# Varying a nanobody against a response regulator

How can a binder cover a greasy patch while also satisfying the charged and polar groups around it? The target, a response regulator, poses this problem at a site made of helices and neighboring loops, where leucine, isoleucine and valine lie among acidic side chains.

Target sequence: MDISNNNQKKILLVEDDDNLANVYLARLEVEGFIVRRVPNGEDALASAIEFKPDLVLLDVMMPKVSGFDVLDILRNTPETANLKIIMLTALSQDNDKARANQLGADDYLVKSQVVIADVVDRIKSQLGVND

Starting nanobody (VHH): EVQVVESGGGLVQPGGSLRLSCAASGFSIDTDVLYLGWYRQAPGNQHERVAIIFLFDITYYPDSVKGRFTISRDNAKNTGYLQMNSLKSEDTAVYYCATSVRLGGGKGTDYWGQGTQVTVSS

Predicted structure:
Amino acid sequence: MDISNNNQKKILLVEDDDNLANVYLARLEVEGFIVRRVPNGEDALASAIEFKPDLVLLDVMMPKVSGFDVLDILRNTPETANLKIIMLTALSQDNDKARANQLGADDYLVKSQVVIADVVDRIKSQLGVND
Amino acid sequence: EVQVVESGGGLVQPGGSLRLSCAASGFSIDTDVLYLGWYRQAPGNQHERVAIIFLFDITYYPDSVKGRFTISRDNAKNTGYLQMNSLKSEDTAVYYCATSVRLGGGKGTDYWGQGTQVTVSS
């Protein structure tokens, strides 16, 4: 049986903007993913261990614990070192993208450069599921 | 030399308490680490994480120990701690502290201590 079932895959959405987060929650749930949203980097660290997601969709610009901090810590924590992590952020500078890549992000998506369907496609690509 | 050394294990009766220490050498537990964790291994089992503390003092515990174990650290003493209360026979294991240490740039390196035995028995 080669059928991938999207509703077996768990997404941790780290996004501090409630309106944007609700848009992504609604779309990802329609796509069959199990989604947990956390609004900050502090909750992202604990939830990555507790929720055991297959993929983290991670904003960078958050107070105290930034998305770069979350990425760095998760890559250096044995239980989460191999999680799929897609950065989805307003930051579009080349050095921000390079920093995310150096820290080990699997993908980097700039919010102003993608529509939600692009983000869904990239999540499916990272998880090896067809649409 | 970069190392962590556990201490504070021993024999304790069910319901008792122990406090384990994780003494760090060759790095700063405050500035050079990405996490400090306590793990345990009983014979024939894989390592089980029982506590972890990240930067910003963010902690996580599995349900098996939540409410009974508390991880903390004292940056001035360069030492991490695991307070274990209401101990059960199921808590019998070798306990290890582990950390990811980054000196300078790049990826951190994992260091594990030698372990300290905790035995919960009458």

Residues are numbered sequentially along each chain, not by an antibody convention. Every structure here is computed, and every verdict on binding comes from those models rather than from measurement.

## Gly108Ala

What happens when the binder's CDR3 glycine gains a methyl group?

Result: Gly108Ala is expected to be a weaker binder than the starting design. The glycine backbone hydrogen-bonds to target Asn76, whereas the alanine variant cannot be placed reliably on the target, leaving the cause unclear. Glycine stays.

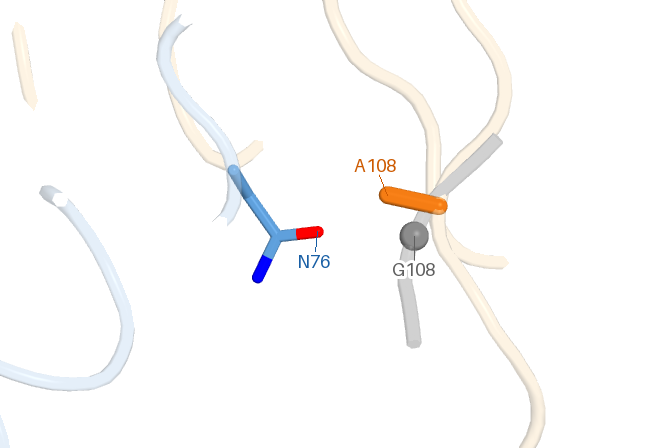
Gly108Ala beside target Asn76, with the old side chain in gray, the new one in orange and the target in blue. Only one of the repeated predictions is pictured each time, with dashes for its possible hydrogen bonds; only those that persist from model to model count as bonds in the text.

## Thr59Lys

How does a positive charge at CDR2 position 59 fare against this acidic site?

Result: Predicted binding is about the same with Thr59Lys. Threonine only grazes target Ala46, and lysine finds no lasting partner, so little appears to be lost or gained. The starting design remains the best so far.

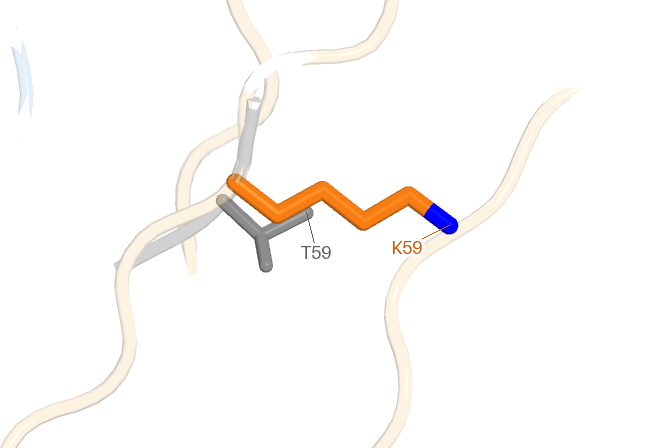
Thr59Lys, with no target residue near enough to be drawn.

## Tyr35Trp

What follows from exchanging one aromatic side chain for another in CDR1?

Result: Tyr35Trp is expected to make a stronger binder and becomes the best design so far. Tyrosine rests against target Asn76, Thr77 and Pro78. Tryptophan still lies on Thr77 and Pro78 and now hydrogen-bonds to the Asn76 backbone. Its indole probably suits this helix end by combining a broad face with a hydrogen-bond donor.

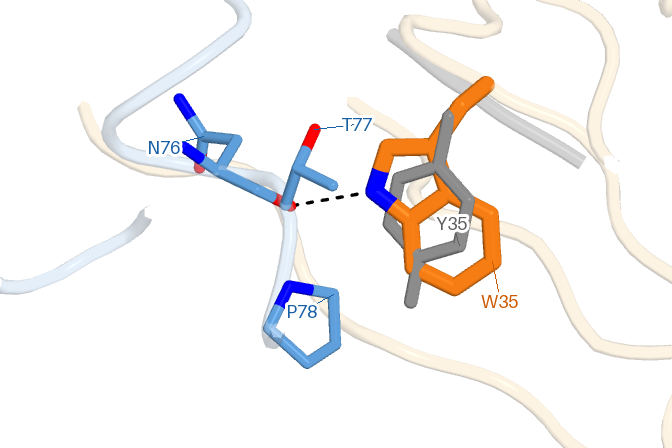
Tyr35Trp with target Asn76, Thr77 and Pro78.

## Asp110Glu

Does the length of this acidic CDR3 side chain matter?

Result: Asp110Glu is expected to bind much like the best design so far and is set aside. Aspartate brushes target Asn76 and Pro78, and glutamate brushes only Pro78, suggesting a peripheral position.

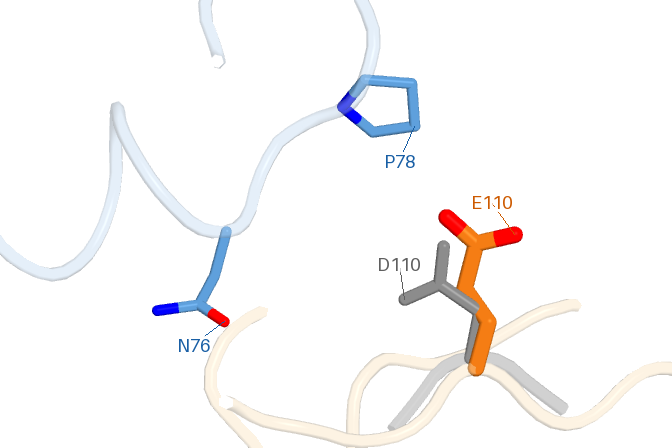
Asp110Glu near target Asn76 and Pro78.

## Tyr60Arg

What if a CDR2 tyrosine near a target glutamate becomes arginine?

Result: A far weaker binder is expected from Tyr60Arg, so tyrosine stays. Its ring lies against target Ile49 and Glu50, while the variant has no dependable bound arrangement. Arginine could in principle pair with Glu50, but that possibility apparently cannot replace the ring's packing.

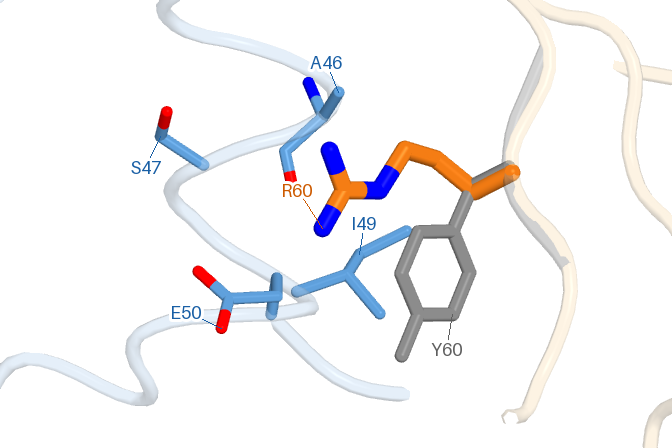
Tyr60Arg laid onto the earlier design's pose, with target Ala46, Ser47, Ile49 and Glu50.

## Gly108Ala

How does alanine at 108 fare now that the binder carries Trp35?

Result: This time Gly108Ala leaves predicted binding essentially unchanged. Alanine leans on target Asn76 in place of glycine's backbone hydrogen bond, and binder Leu34 gains contact with target Asp72. These changes may offset one another. The edit is not carried forward.

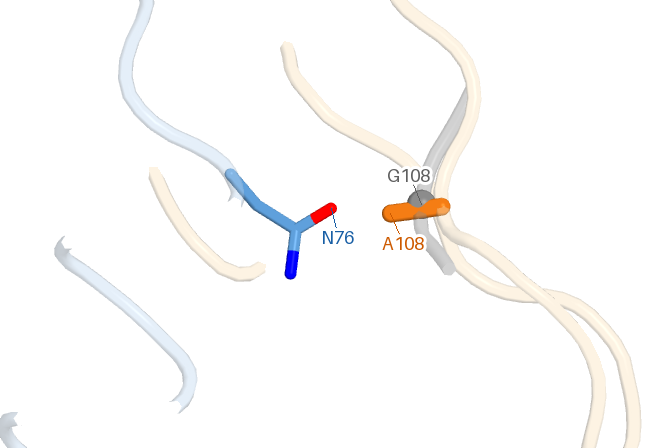
Gly108Ala next to target Asn76.

## Arg102Trp

What comes of trading a CDR3 charge for a large aromatic surface?

Result: Arg102Trp is expected to be a much weaker binder than the best design so far. Arginine forms a salt bridge with target Asp72, and with tryptophan the model finds no convincing placement. A neutral indole cannot supply that charge pairing, which is the likely cost. Arginine is retained.

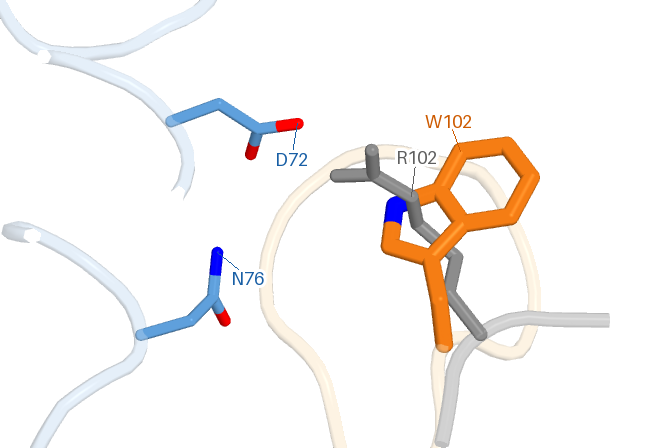
Arg102Trp with target Asp72 and Asn76.

## Phe56Trp

How does the site respond to a larger ring at CDR2 position 56?

Result: With Phe56Trp, a stronger binder is expected. Phenylalanine contacts target Val65 and Asp69, and tryptophan keeps both while reaching Lys64 and Ile73. It plausibly spans the surface between loop and helix more fully. Tyr35Trp + Phe56Trp is now the best design so far.

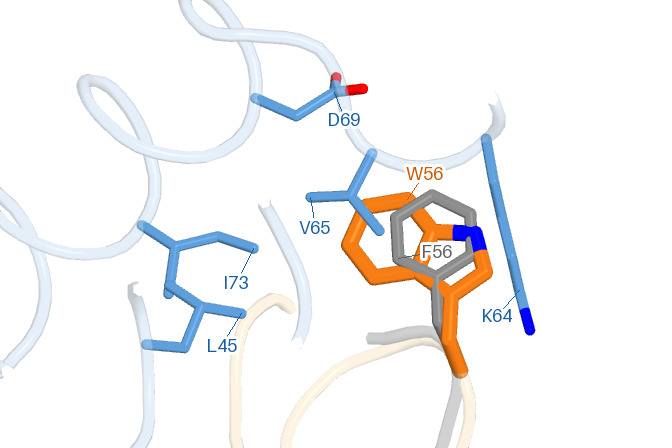
Phe56Trp among target Leu45, Lys64, Val65, Asp69 and Ile73.

## Gly108Ala

With both tryptophans in the binder, what does alanine at 108 do?

Result: Gly108Ala is expected to be neither a stronger nor a weaker binder, and glycine stays. Packing against target Asn76 again replaces the backbone hydrogen bond. Since the same edit sets back the starting design, its effect seems to depend on the rest of the interface.

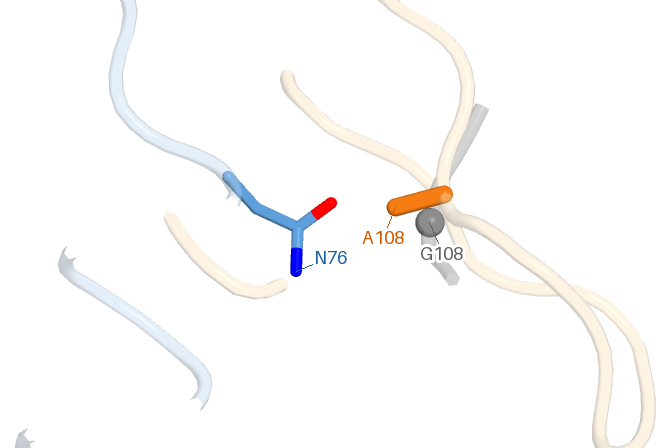
Gly108Ala and target Asn76.

## Asp110Glu

What does glutamate at binder position 110 do in this newer setting?

Result: Expected binding holds level with Asp110Glu, which is not kept. As before, a glancing contact with target Asn76 disappears and one with Pro78 persists. Neither acid appears to contribute much directly.

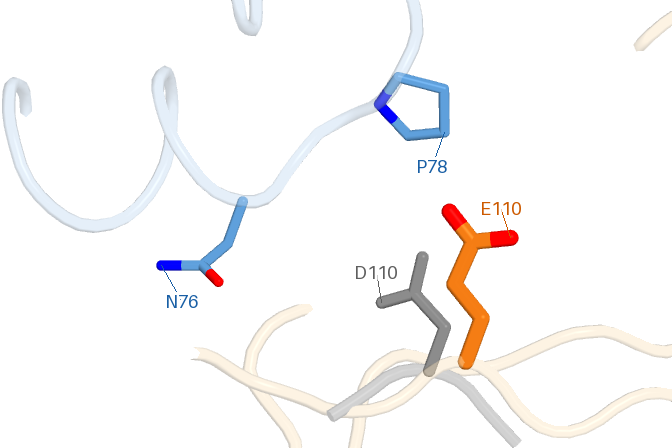
Asp110Glu alongside target Asn76 and Pro78.

## Phe54Asn

What happens when a small polar amide replaces the ring at CDR2 position 54?

Result: Phe54Asn is expected to give a far weaker binder and is dropped. Phenylalanine sits on target Leu45, Ile49 and Ile73, the hydrophobic heart of the site, and the variant has no trustworthy docked structure. Asparagine would probably cover this patch poorly, and these side chains offer its amide no hydrogen bonds.

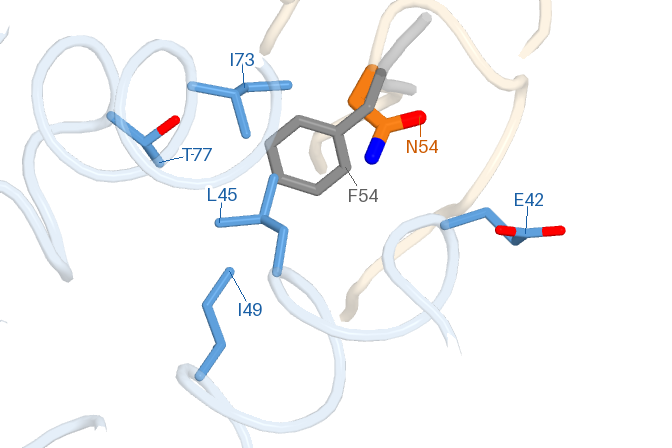
Phe54Asn with target Glu42, Leu45, Ile49, Ile73 and Thr77.

## Phe54Leu

And if the replacement at the same position is hydrophobic?

Result: Phe54Leu, too, is expected to be a much weaker binder than the best design so far. Phenylalanine's fit against target Leu45, Ile49 and Ile73 gives way to an uncertain placement. Greasiness alone seems insufficient, and the ring's size and flat shape probably matter. Phe54 stays.

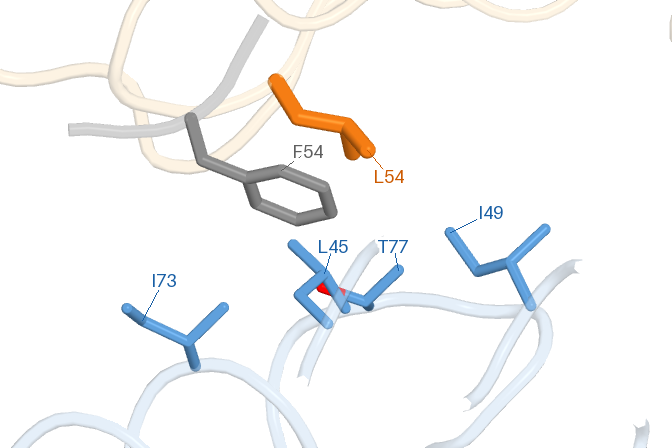
Phe54Leu with target Leu45, Ile49, Ile73 and Thr77.

## Leu55Lys

What is the effect of turning the neighboring CDR2 leucine into lysine?

Result: Leu55Lys is expected to be a stronger binder. Both side chains merely skim target Ile73, so the contacts do not explain the gain. Lysine might complement the site's negative charge from a distance, but no salt bridge appears. The edit joins both tryptophans in the best design so far.

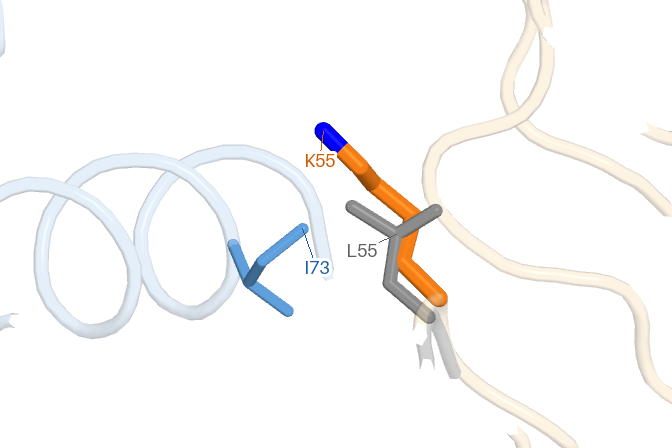
Leu55Lys near target Ile73.

## Trp56Phe

With Lys55 next door, what happens when binder position 56 returns to phenylalanine?

Result: The expectation for Trp56Phe is a weaker binder. In this design tryptophan meets target Leu45, Val65, Asp69 and Ile73. Phenylalanine no longer reaches Leu45, and binder Leu34 also loses its contact with target Ile73. This supports the inference that the larger ring fills the space better, and Trp56 is kept.

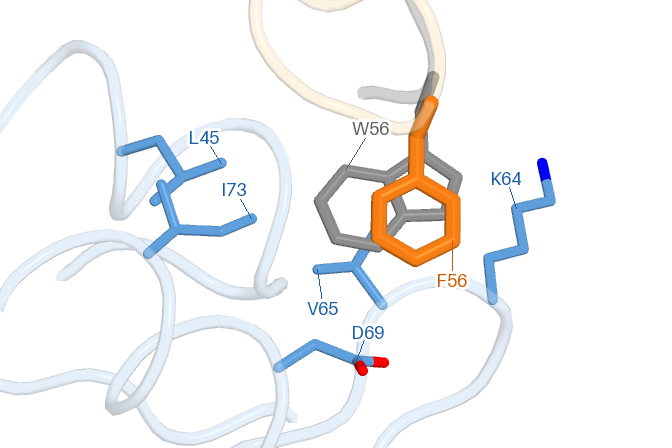
Trp56Phe amid target Leu45, Lys64, Val65, Asp69 and Ile73.

## Trp35Ser

How does a small hydrogen-bond donor compare with the indole in CDR1?

Result: Trp35Ser is expected to be a far weaker binder and is discarded. Tryptophan hydrogen-bonds to the backbone of target Asn76 and covers Thr77 and Pro78, whereas serine scarcely reaches Asn76 and Thr77. Binder Ser100 picks up a hydrogen bond to the Asn76 backbone without making up the loss, which suggests that the ring's packing matters greatly.

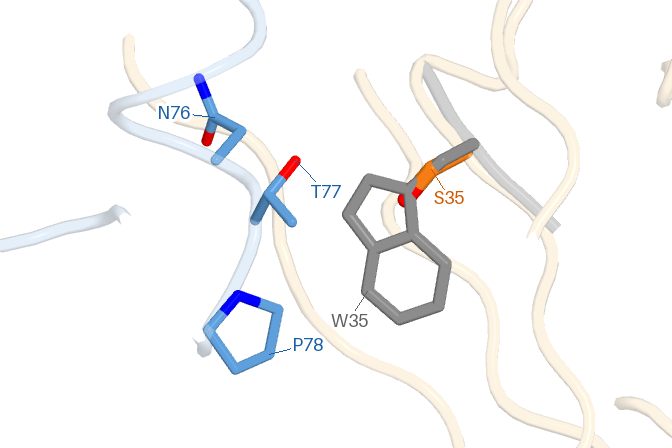
Trp35Ser with target Asn76, Thr77 and Pro78.

## What this target wants from a binder

The best design overall is Tyr35Trp + Leu55Lys + Phe56Trp. Its interface is modelled with confidence, and it is expected to be a far stronger binder than the starting design.

Final sequence: EVQVVESGGGLVQPGGSLRLSCAASGFSIDTDVLWLGWYRQAPGNQHERVAIIFKWDITYYPDSVKGRFTISRDNAKNTGYLQMNSLKSEDTAVYYCATSVRLGGGKGTDYWGQGTQVTVSS

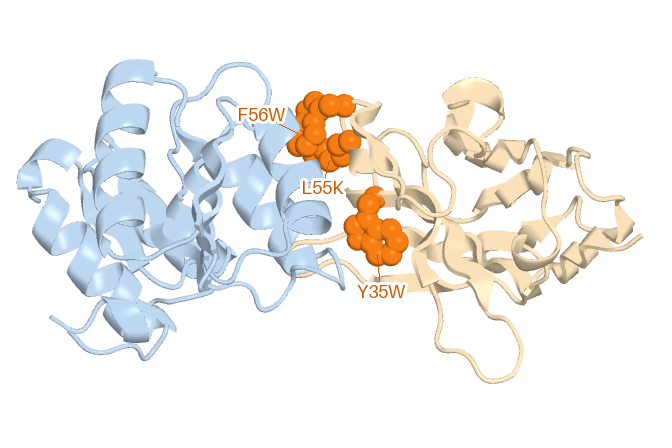
The whole final complex, with the target pale blue, the binder pale orange and the side chains of Tyr35Trp + Leu55Lys + Phe56Trp as orange spheres.

The predictions favor large aromatic side chains across the nonpolar surface. In CDR2, Phe54 covers target Leu45, Ile49, Ile73 and Thr77, Trp56 extends the coverage to target Val65 and Asp69, and Tyr60 lies along target Ala46, Ile49 and Glu50. In CDR1, Trp35 combines packing on target Thr77 and Pro78 with a hydrogen bond to the Asn76 backbone.

Around these rings, the favored design pairs positive charges with target acids: binder Arg102 with Asp72, and framework Arg49 with Glu79, although no variant tests the latter. Lysine is preferred to leucine at binder position 55 for uncertain reasons. The edits tried at 59 and 110 make little difference, and alanine offers no advantage over Gly108.

For predicted binding, the changes to avoid are shrinking the binder's rings at 35, 54 or 56, swapping the ring at 60 for arginine, and giving up the salt bridge at 102 for aromatic bulk.